# Reading a nanobody's interface with a TnsA endonuclease domain

The starting design is a nanobody that rests its CDR loops against a TnsA endonuclease N-terminal domain-containing protein from a Gammaproteobacteria bacterium. Every structure and outcome here is a computed prediction, with no affinity measurement behind it.

Target: MASKFHQSFFHPNNPKKYVGKGSIKMRSSWETTFAMFCDNDPNVLEWASESIRIPYFNPLTRKKTTYVPDFLVRYKDARGKEVVELVEIKPYKQSVFEGRQNQKQKEVVAVNHAKWKAAQMFCKAKGIQFRVVTEKELYRK

Starting design: QVQLVESGGGLVQPGRSLRLSCAASGYDLSFRTKAWYRQAPGKQRELVASISILGTTTYADSVKGRFTISRDNGKNTVYLQMNSLKPEDTAVYYCNVDNEEYWGQGTQVTVSS

Here is the predicted structure of the unmutated complex.
């Protein structure tokens, strides 16, 4: 059976914190969990979903294309300093190479690493942070 | 090192317009909160207008409809267009980036007949 992906619209309790455009579409429960954190956490000052396009080279297709990270967040860190961070939410298994992965799974990881290398370079040039959040971090913060 | 340089202030008659500029060096203003504050003699510094990390603007009630904050990321510059100026707009205007972390030296705006 093919699984269904159920998209939902997110309706923030604190809409003034949201600085993206249009309706807020969630493509997974993990993204919804992160959006709820952004909306509710007093240290999160501004956030947006799917707001930045980053060019990268896809190593499988050998073509230049674009990637849209999941969130952009402005928040106060533990020292009270403001940080702007570009956030990608990804299952841990899709973020690392492991010995039990088949060829297709390894290709997914390779594409993700290409995207994240481009995102790291983009963020460094702009003086902002880049972070990949897995289920290991998502349900601790 | 980060430098913010304001320009465009001056003495003008009521009802006239001014455009303030704040050019940054040593720091890319893309995806940063940018704002204009002002401080009149004997008063506390107050927020006038701000622009979010993705370009959403907010304004103090006293300037809504008259002032417009904007940005040009290619020129690494933030602007304040001030129309229909009133004597109560007289103040030193300060450029701010990253919510009070970086400040310009200020530019005087004087509205007087």
């Amino acid at each position: 059976m093919a699984s269904k992906f159920h998209q939902s619209f997110f309706h923030p309790n604190n809409p003034k914190k949201y600085v993206g455009k249009g309706s807020i579409k969630m493509r997974s429960s993990w993204e919804t969990t992160f959006a709820m954190f952004c909306d509710n956490d007093p240290n999160v000052l501004e956030w947006a979903s799917e707001s930045i396009r980053i060019p990268y080279f896809n190593p499988l297709t050998r073509k230049k294309t674009t990637y849209v990270p999941d969130f952009l967040v402005r928040y106060k860190d533990a020292r009270g300093k403001e940080v702007v961070e570009l956030v990608e939410i990804k299952p841990y298994k899709q973020s690392v190479f492991e010995g039990r992965q088949n060829q297709k799974q390894k290709e997914v990881v390779a594409v993700n690493h290409a995207k994240w290398k481009a995102a790291q370079m983009f963020c460094k040039a702009k003086g902002i942070q880049f972070r990949v959040v897995t289920e290991k971090e998502l349900y601790r913060k | 090192q980060v430098q913010l340089v304001e320009s465009g202030g001056g003495l003008v008659q009521p009802g006239r317009s001014l455009r303030l500029s704040c050019a940054a060096s040593g720091y890319d203003l893309s995806f940063r909160t940018k704002a204009w504050y002002r401080q009149a003699p004997g008063k506390q510094r107050e927020l006038v207008a701000s622009i979010s990390i993705l370009g959403t603007t907010t304004y103090a009630d006293s300037v809504k409809g008259r002032f417009t904050i904007s940005r040009d990321n290619g020129k690494n510059t933030v602007y304040l267009q001030m129309n229909s100026l009133k004597p109560e707009d007289t103040a030193v205007y300060y450029c701010n980036v990253d919510n009070e972390e970086y400040w310009g030296q200020g530019t005087q705006v004087t509205v007087s007949s």

Numbering runs sequentially along each chain, not by an antibody scheme. The binder's CDR1 lies against the target's F122 and K126, at the end of a helix. CDR2 covers target V19, L72 and R74, while CDR3 reaches target K81 and E82. Each candidate makes a change or two to the template, the best design so far.

## The binder's CDR1 and CDR2

Binder I53 packs against target V19, L72 and R74, and its backbone hydrogen-bonds to target E46. Would ordering I53->V give us a better binder? No, the prediction is a far worse one. The candidate has no reliable placement on the target. Valine is only a carbon shorter, which suggests that this patch needs a close fit.

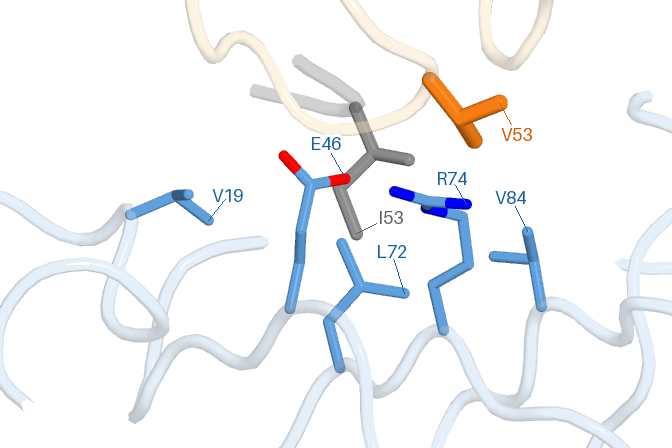
I53->V beside target V19, E46, L72 and R74, with the old side chain gray, the new one orange and the target blue. Throughout, dashed lines are the polar contacts of just the one model drawn; the text counts only contacts that most of the models share.

Binder R32 hydrogen-bonds to the backbone of target K126 and G127. Is R32->Y affinity-enhancing, affinity-reducing or neutral? It is predicted to be strongly affinity-reducing, and no convincing complex forms. Arginine's flexible arm suits the carbonyls exposed at a helix end, and a stiff ring probably cannot reach them in the same way.

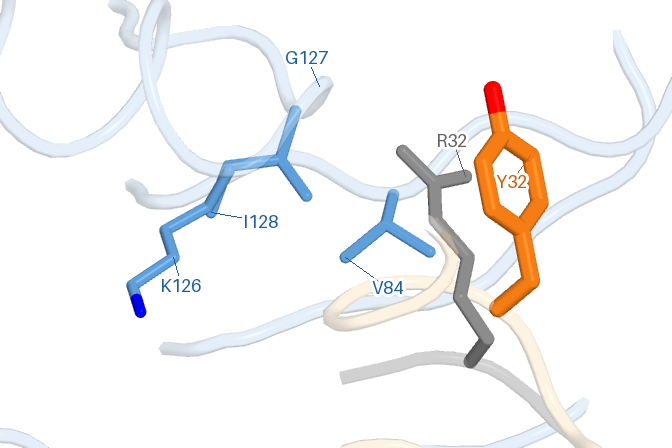
R32->Y near target K126, G127 and I128.

Binder L54 lies against target V19, S51 and L72. If we introduce L54->R, should we expect improvement? No, expect a steep decline. The binder's position becomes uncertain, perhaps because a long, charged side chain fits poorly among these mostly nonpolar neighbors.

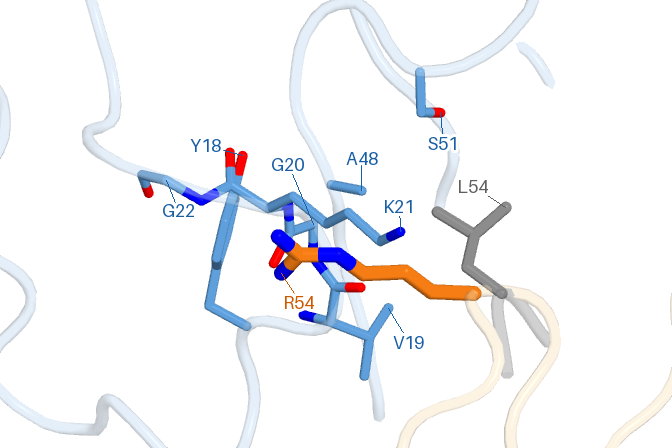
L54->R, overlaid on the template's pose, near target V19, A48 and S51.

What is the likely effect of R32->W, at the binder residue that bonds to the backbone of target K126 and G127? A large loss in binding is predicted, with no trustworthy arrangement to inspect. Tryptophan can donate a hydrogen bond, but it presumably lacks arginine's reach and charge.

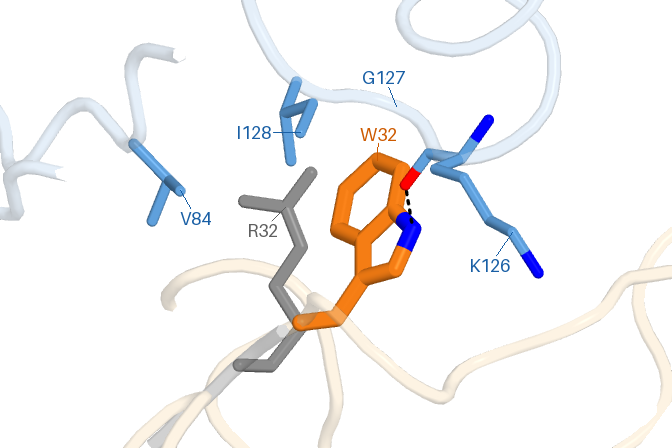
R32->W near target V84, K126, G127 and I128.

Binder S30 rests against target K126. If S30->K were the only difference from the template, would binding stay the same? No, it is predicted to fall sharply, and the candidate does not dock convincingly. Repulsion between neighboring lysines is a plausible cause.

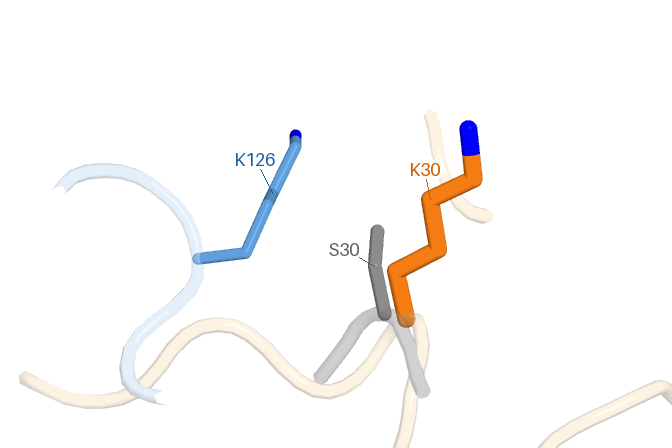
S30->K beside target K126.

Is the design a worse binder after L54->F, which puts a ring where leucine touches target V19, S51 and L72? Yes, its modelled binding is much worse, and its placement is unreliable. Since arginine also fares badly here, the site seems to need leucine's size and shape as well as its nonpolar character.

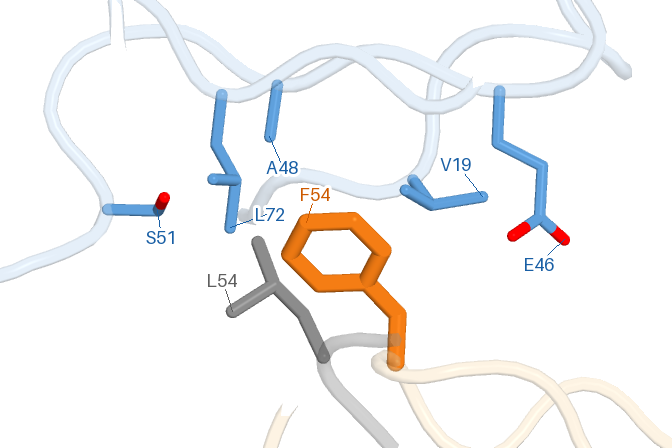
L54->F near target V19, S51 and L72.

Would ordering R32->P, in place of the arginine bonded to the target's K126 and G127 backbone, give a better binder? No, a far worse one is predicted, without a dependable binding mode. Proline has no hydrogen-bond donor and may also distort CDR1.

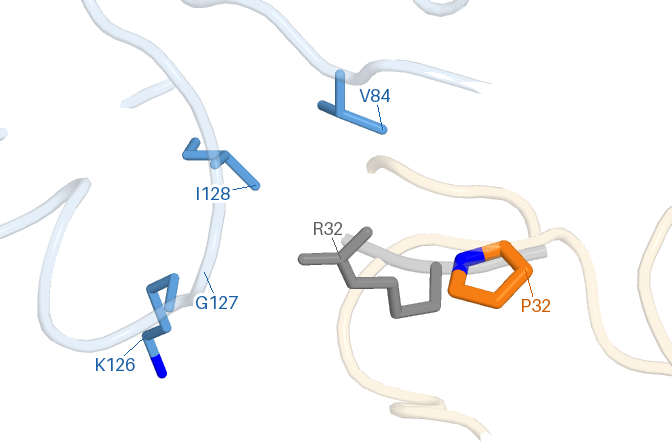
R32->P near target K126, G127 and I128.

## CDR3 and the target's helix

Binder N99 packs on target E82 and hydrogen-bonds to it. Does N99->S enhance affinity, reduce it or leave it alone? It is predicted to enhance it, and this candidate becomes the template.

S99 hydrogen-bonds to target R74 as well as E82. Binder T33 gains a hydrogen bond to target E46 and packs on R74, and binder I53 now packs on E46. Binder R32 gives up its bond to the target's K126 backbone but keeps G127. A small hydroxyl, able both to donate and to accept, may let the binder settle closer to these charged strand residues.

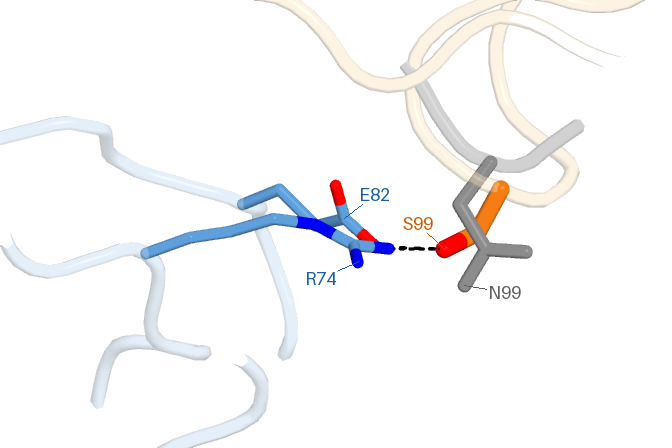
N99->S beside target R74 and E82.

Binder F31 packs against target I52, F122, K126 and I128, while binder S99 bonds to target R74 and E82. If we introduce F31->I and S99->L together, should we expect improvement? No, expect a decline, so the template stays.

I31 keeps target F122 and K126 and picks up L72, but leaves I52 and I128. L99 only grazes target L45, R74 and E82. Binder S30 gains a hydrogen bond to target K126, but binder T33 and I53 lose their newly gained contacts with target E46. A bond from binder T56 to the target's V19 backbone also goes. Losing either the ring or the hydroxyl could explain the result.

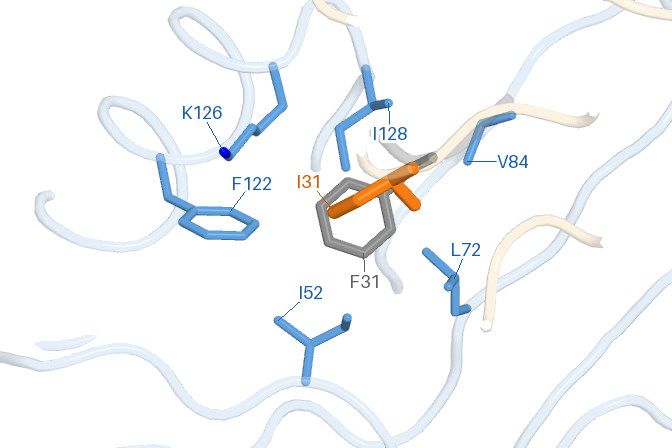
F31->I among target I52, L72, F122, K126 and I128.

In the template, binder D28 packs against target K126. What is the likely effect of D28->Y? The prediction is a heavy loss in binding, with no settled position on the target. Removing a negative charge near the lysine may be responsible, as may the ring's bulk.

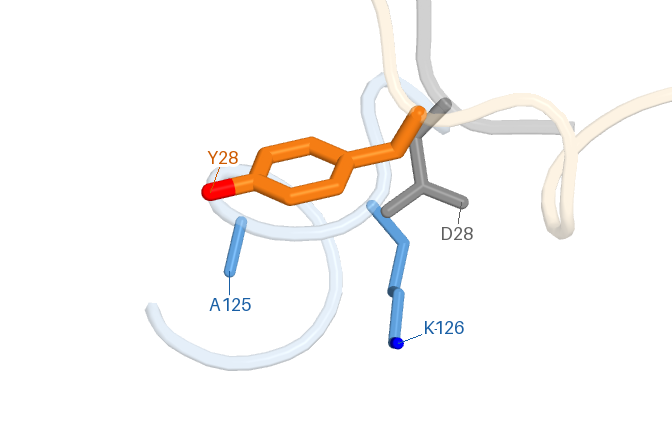
D28->Y, overlaid on the template's pose, near target A125 and K126.

Binder S30 now only brushes target K126, and binder F31 sits against target I52, F122, K126 and I128. If S30->E and F31->Y were the only differences, would binding stay the same? No, it is predicted to increase, and both changes enter the template.

E30 forms a salt bridge with target K126, while Y31 keeps the phenylalanine's packing partners. Charge pairing would fit the poor showing of lysine at binder position 30, but neither change is tried alone, so the credit cannot be divided.

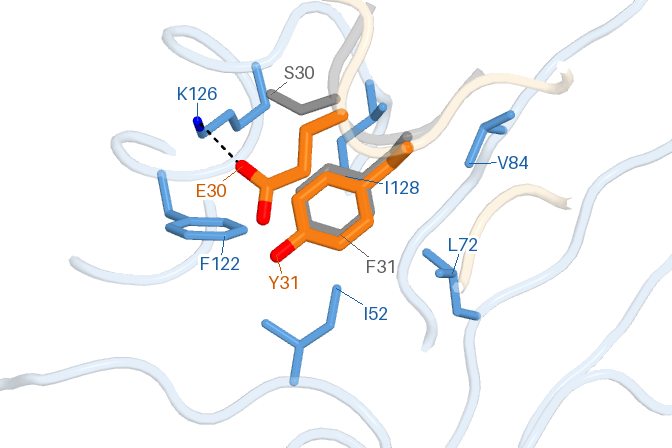
S30->E and F31->Y near target I52, F122, K126 and I128.

## The target's strands and nearby loops

Binder S52 touches target V19. Binder I53 packs on target V19, L72 and R74, with its backbone bonded to E46. Is the design a worse binder after S52->D and I53->L? Yes, it is predicted to bind worse, and neither change is kept.

D52 still touches target V19. L53 packs on target E46, L72, R74 and V84, but loses V19 and the backbone bond. Binder T33 loses its bond to target E46 and its packing on R74, and binder T56 lets go of the target's V19 backbone. Leucine's different branching may shift CDR2, though the new charge could also be responsible.

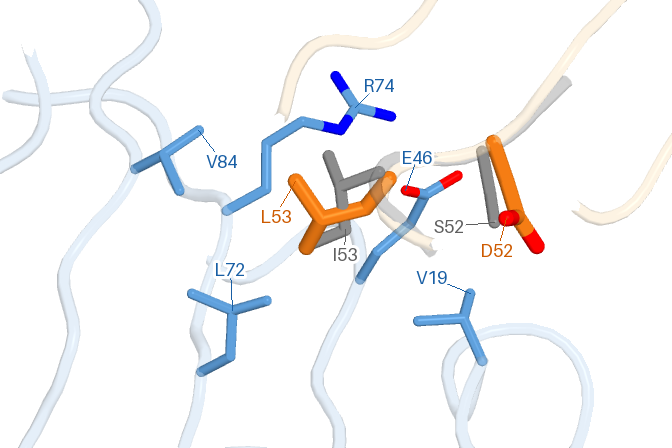
S52->D and I53->L near target V19, E46, L72, R74 and V84.

Binder R32 now bonds to the target's backbone at G127 alone. Would ordering R32->Y on this template give a better binder? No, the prediction is again far worse, with no credible docking. The changes adopted since the start do not appear to make the arginine dispensable.

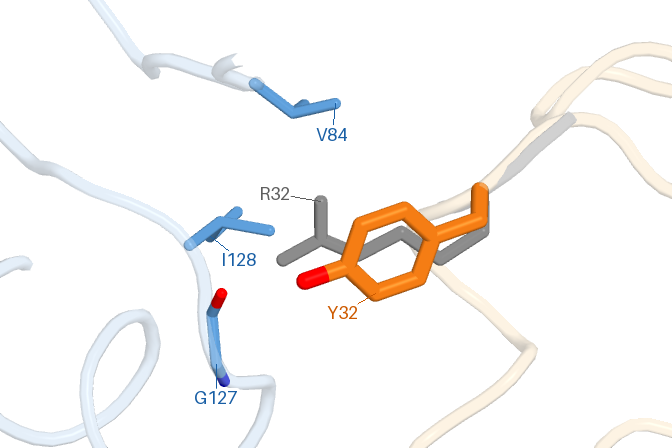
R32->Y, overlaid on the template's pose, near target V84, G127 and I128.

Binder T33 hydrogen-bonds to target E46 and R74 and packs on R74. Is T33->Y affinity-enhancing, affinity-reducing or neutral? It is computed to be affinity-enhancing, and it joins the template.

Y33 packs on target R74 but keeps none of threonine's hydrogen bonds, so the contacts alone do not explain the gain. An aromatic face can pair well with arginine's flat, charged end, which may outweigh the loss.

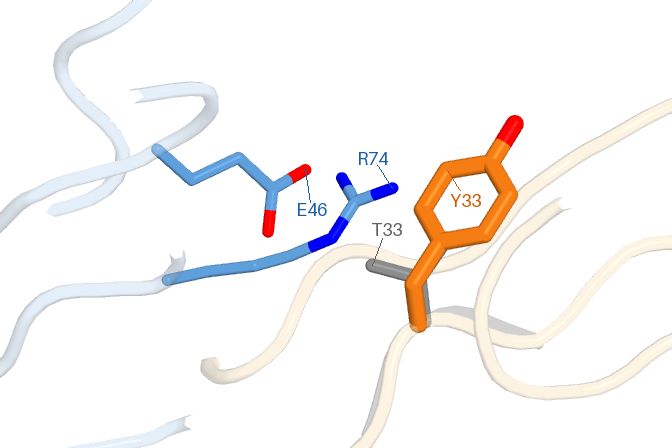
T33->Y beside target E46 and R74.

Binder E30 forms a salt bridge with target K126, and binder R32 bonds to the target's G127 backbone. If we introduce E30->T and R32->L, should we expect improvement? No, expect a severe decline, which leaves the template as it is.

T30 makes only faint contact with target K126, and L32 merely skims target V84, G127 and I128. The earlier replacements suggest that losing the arginine could be enough, but the salt bridge disappears too.

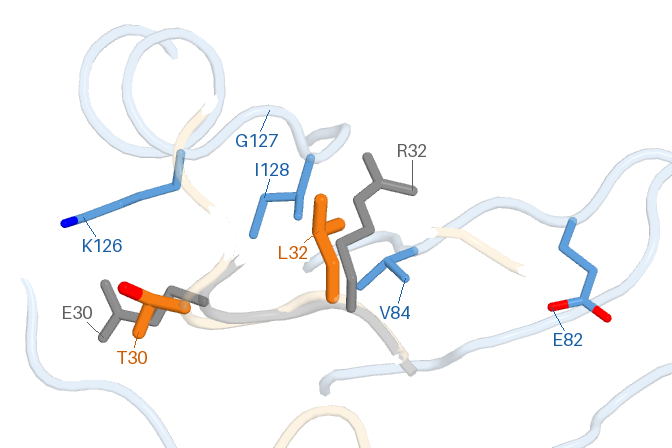
E30->T and R32->L near target V84, K126, G127 and I128.

## The whole interface

The best design carries S30->E, F31->Y, T33->Y and N99->S. It is predicted to bind far better than the start, and its interface is modelled with confidence.

Final design: QVQLVESGGGLVQPGRSLRLSCAASGYDLEYRYKAWYRQAPGKQRELVASISILGTTTYADSVKGRFTISRDNGKNTVYLQMNSLKPEDTAVYYCNVDSEEYWGQGTQVTVSS

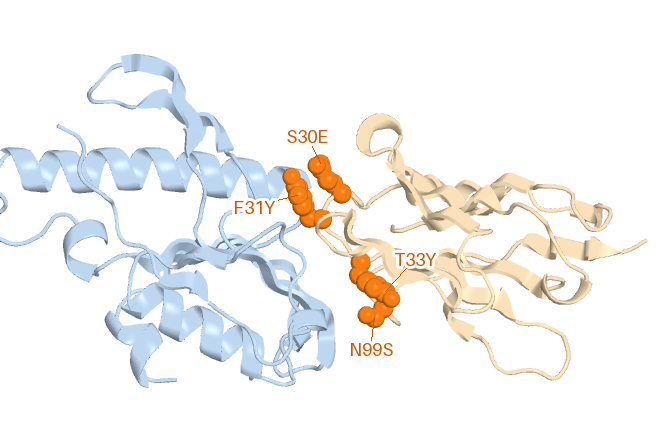
The final complex, with the target pale blue, the binder pale orange and the side chains that differ from the start as orange spheres.

At the target's helix end, the predictions favor acidic binder residues, D28 and E30, around K126. They also favor a ring at binder position 31 against target I52 and F122, although changes at that position are only tried in pairs. Arginine at binder position 32, bonded to the target's G127 backbone, is the most consistent preference.

Over target V19 and L72, the predictions favor the closely fitting aliphatic side chains of binder I53 and L54. Target R74 suits tyrosine at binder position 33 and a small hydroxyl at 99, which also reaches target E82. Binder E101 pairs with target K81 and binder D98 sits near the like charge of target E82, but neither position is varied.

The predictions argue against lysine at binder position 30, tyrosine at 28, a shorter side chain at 53, a bulkier or charged one at 54, and giving up the arginine at 32.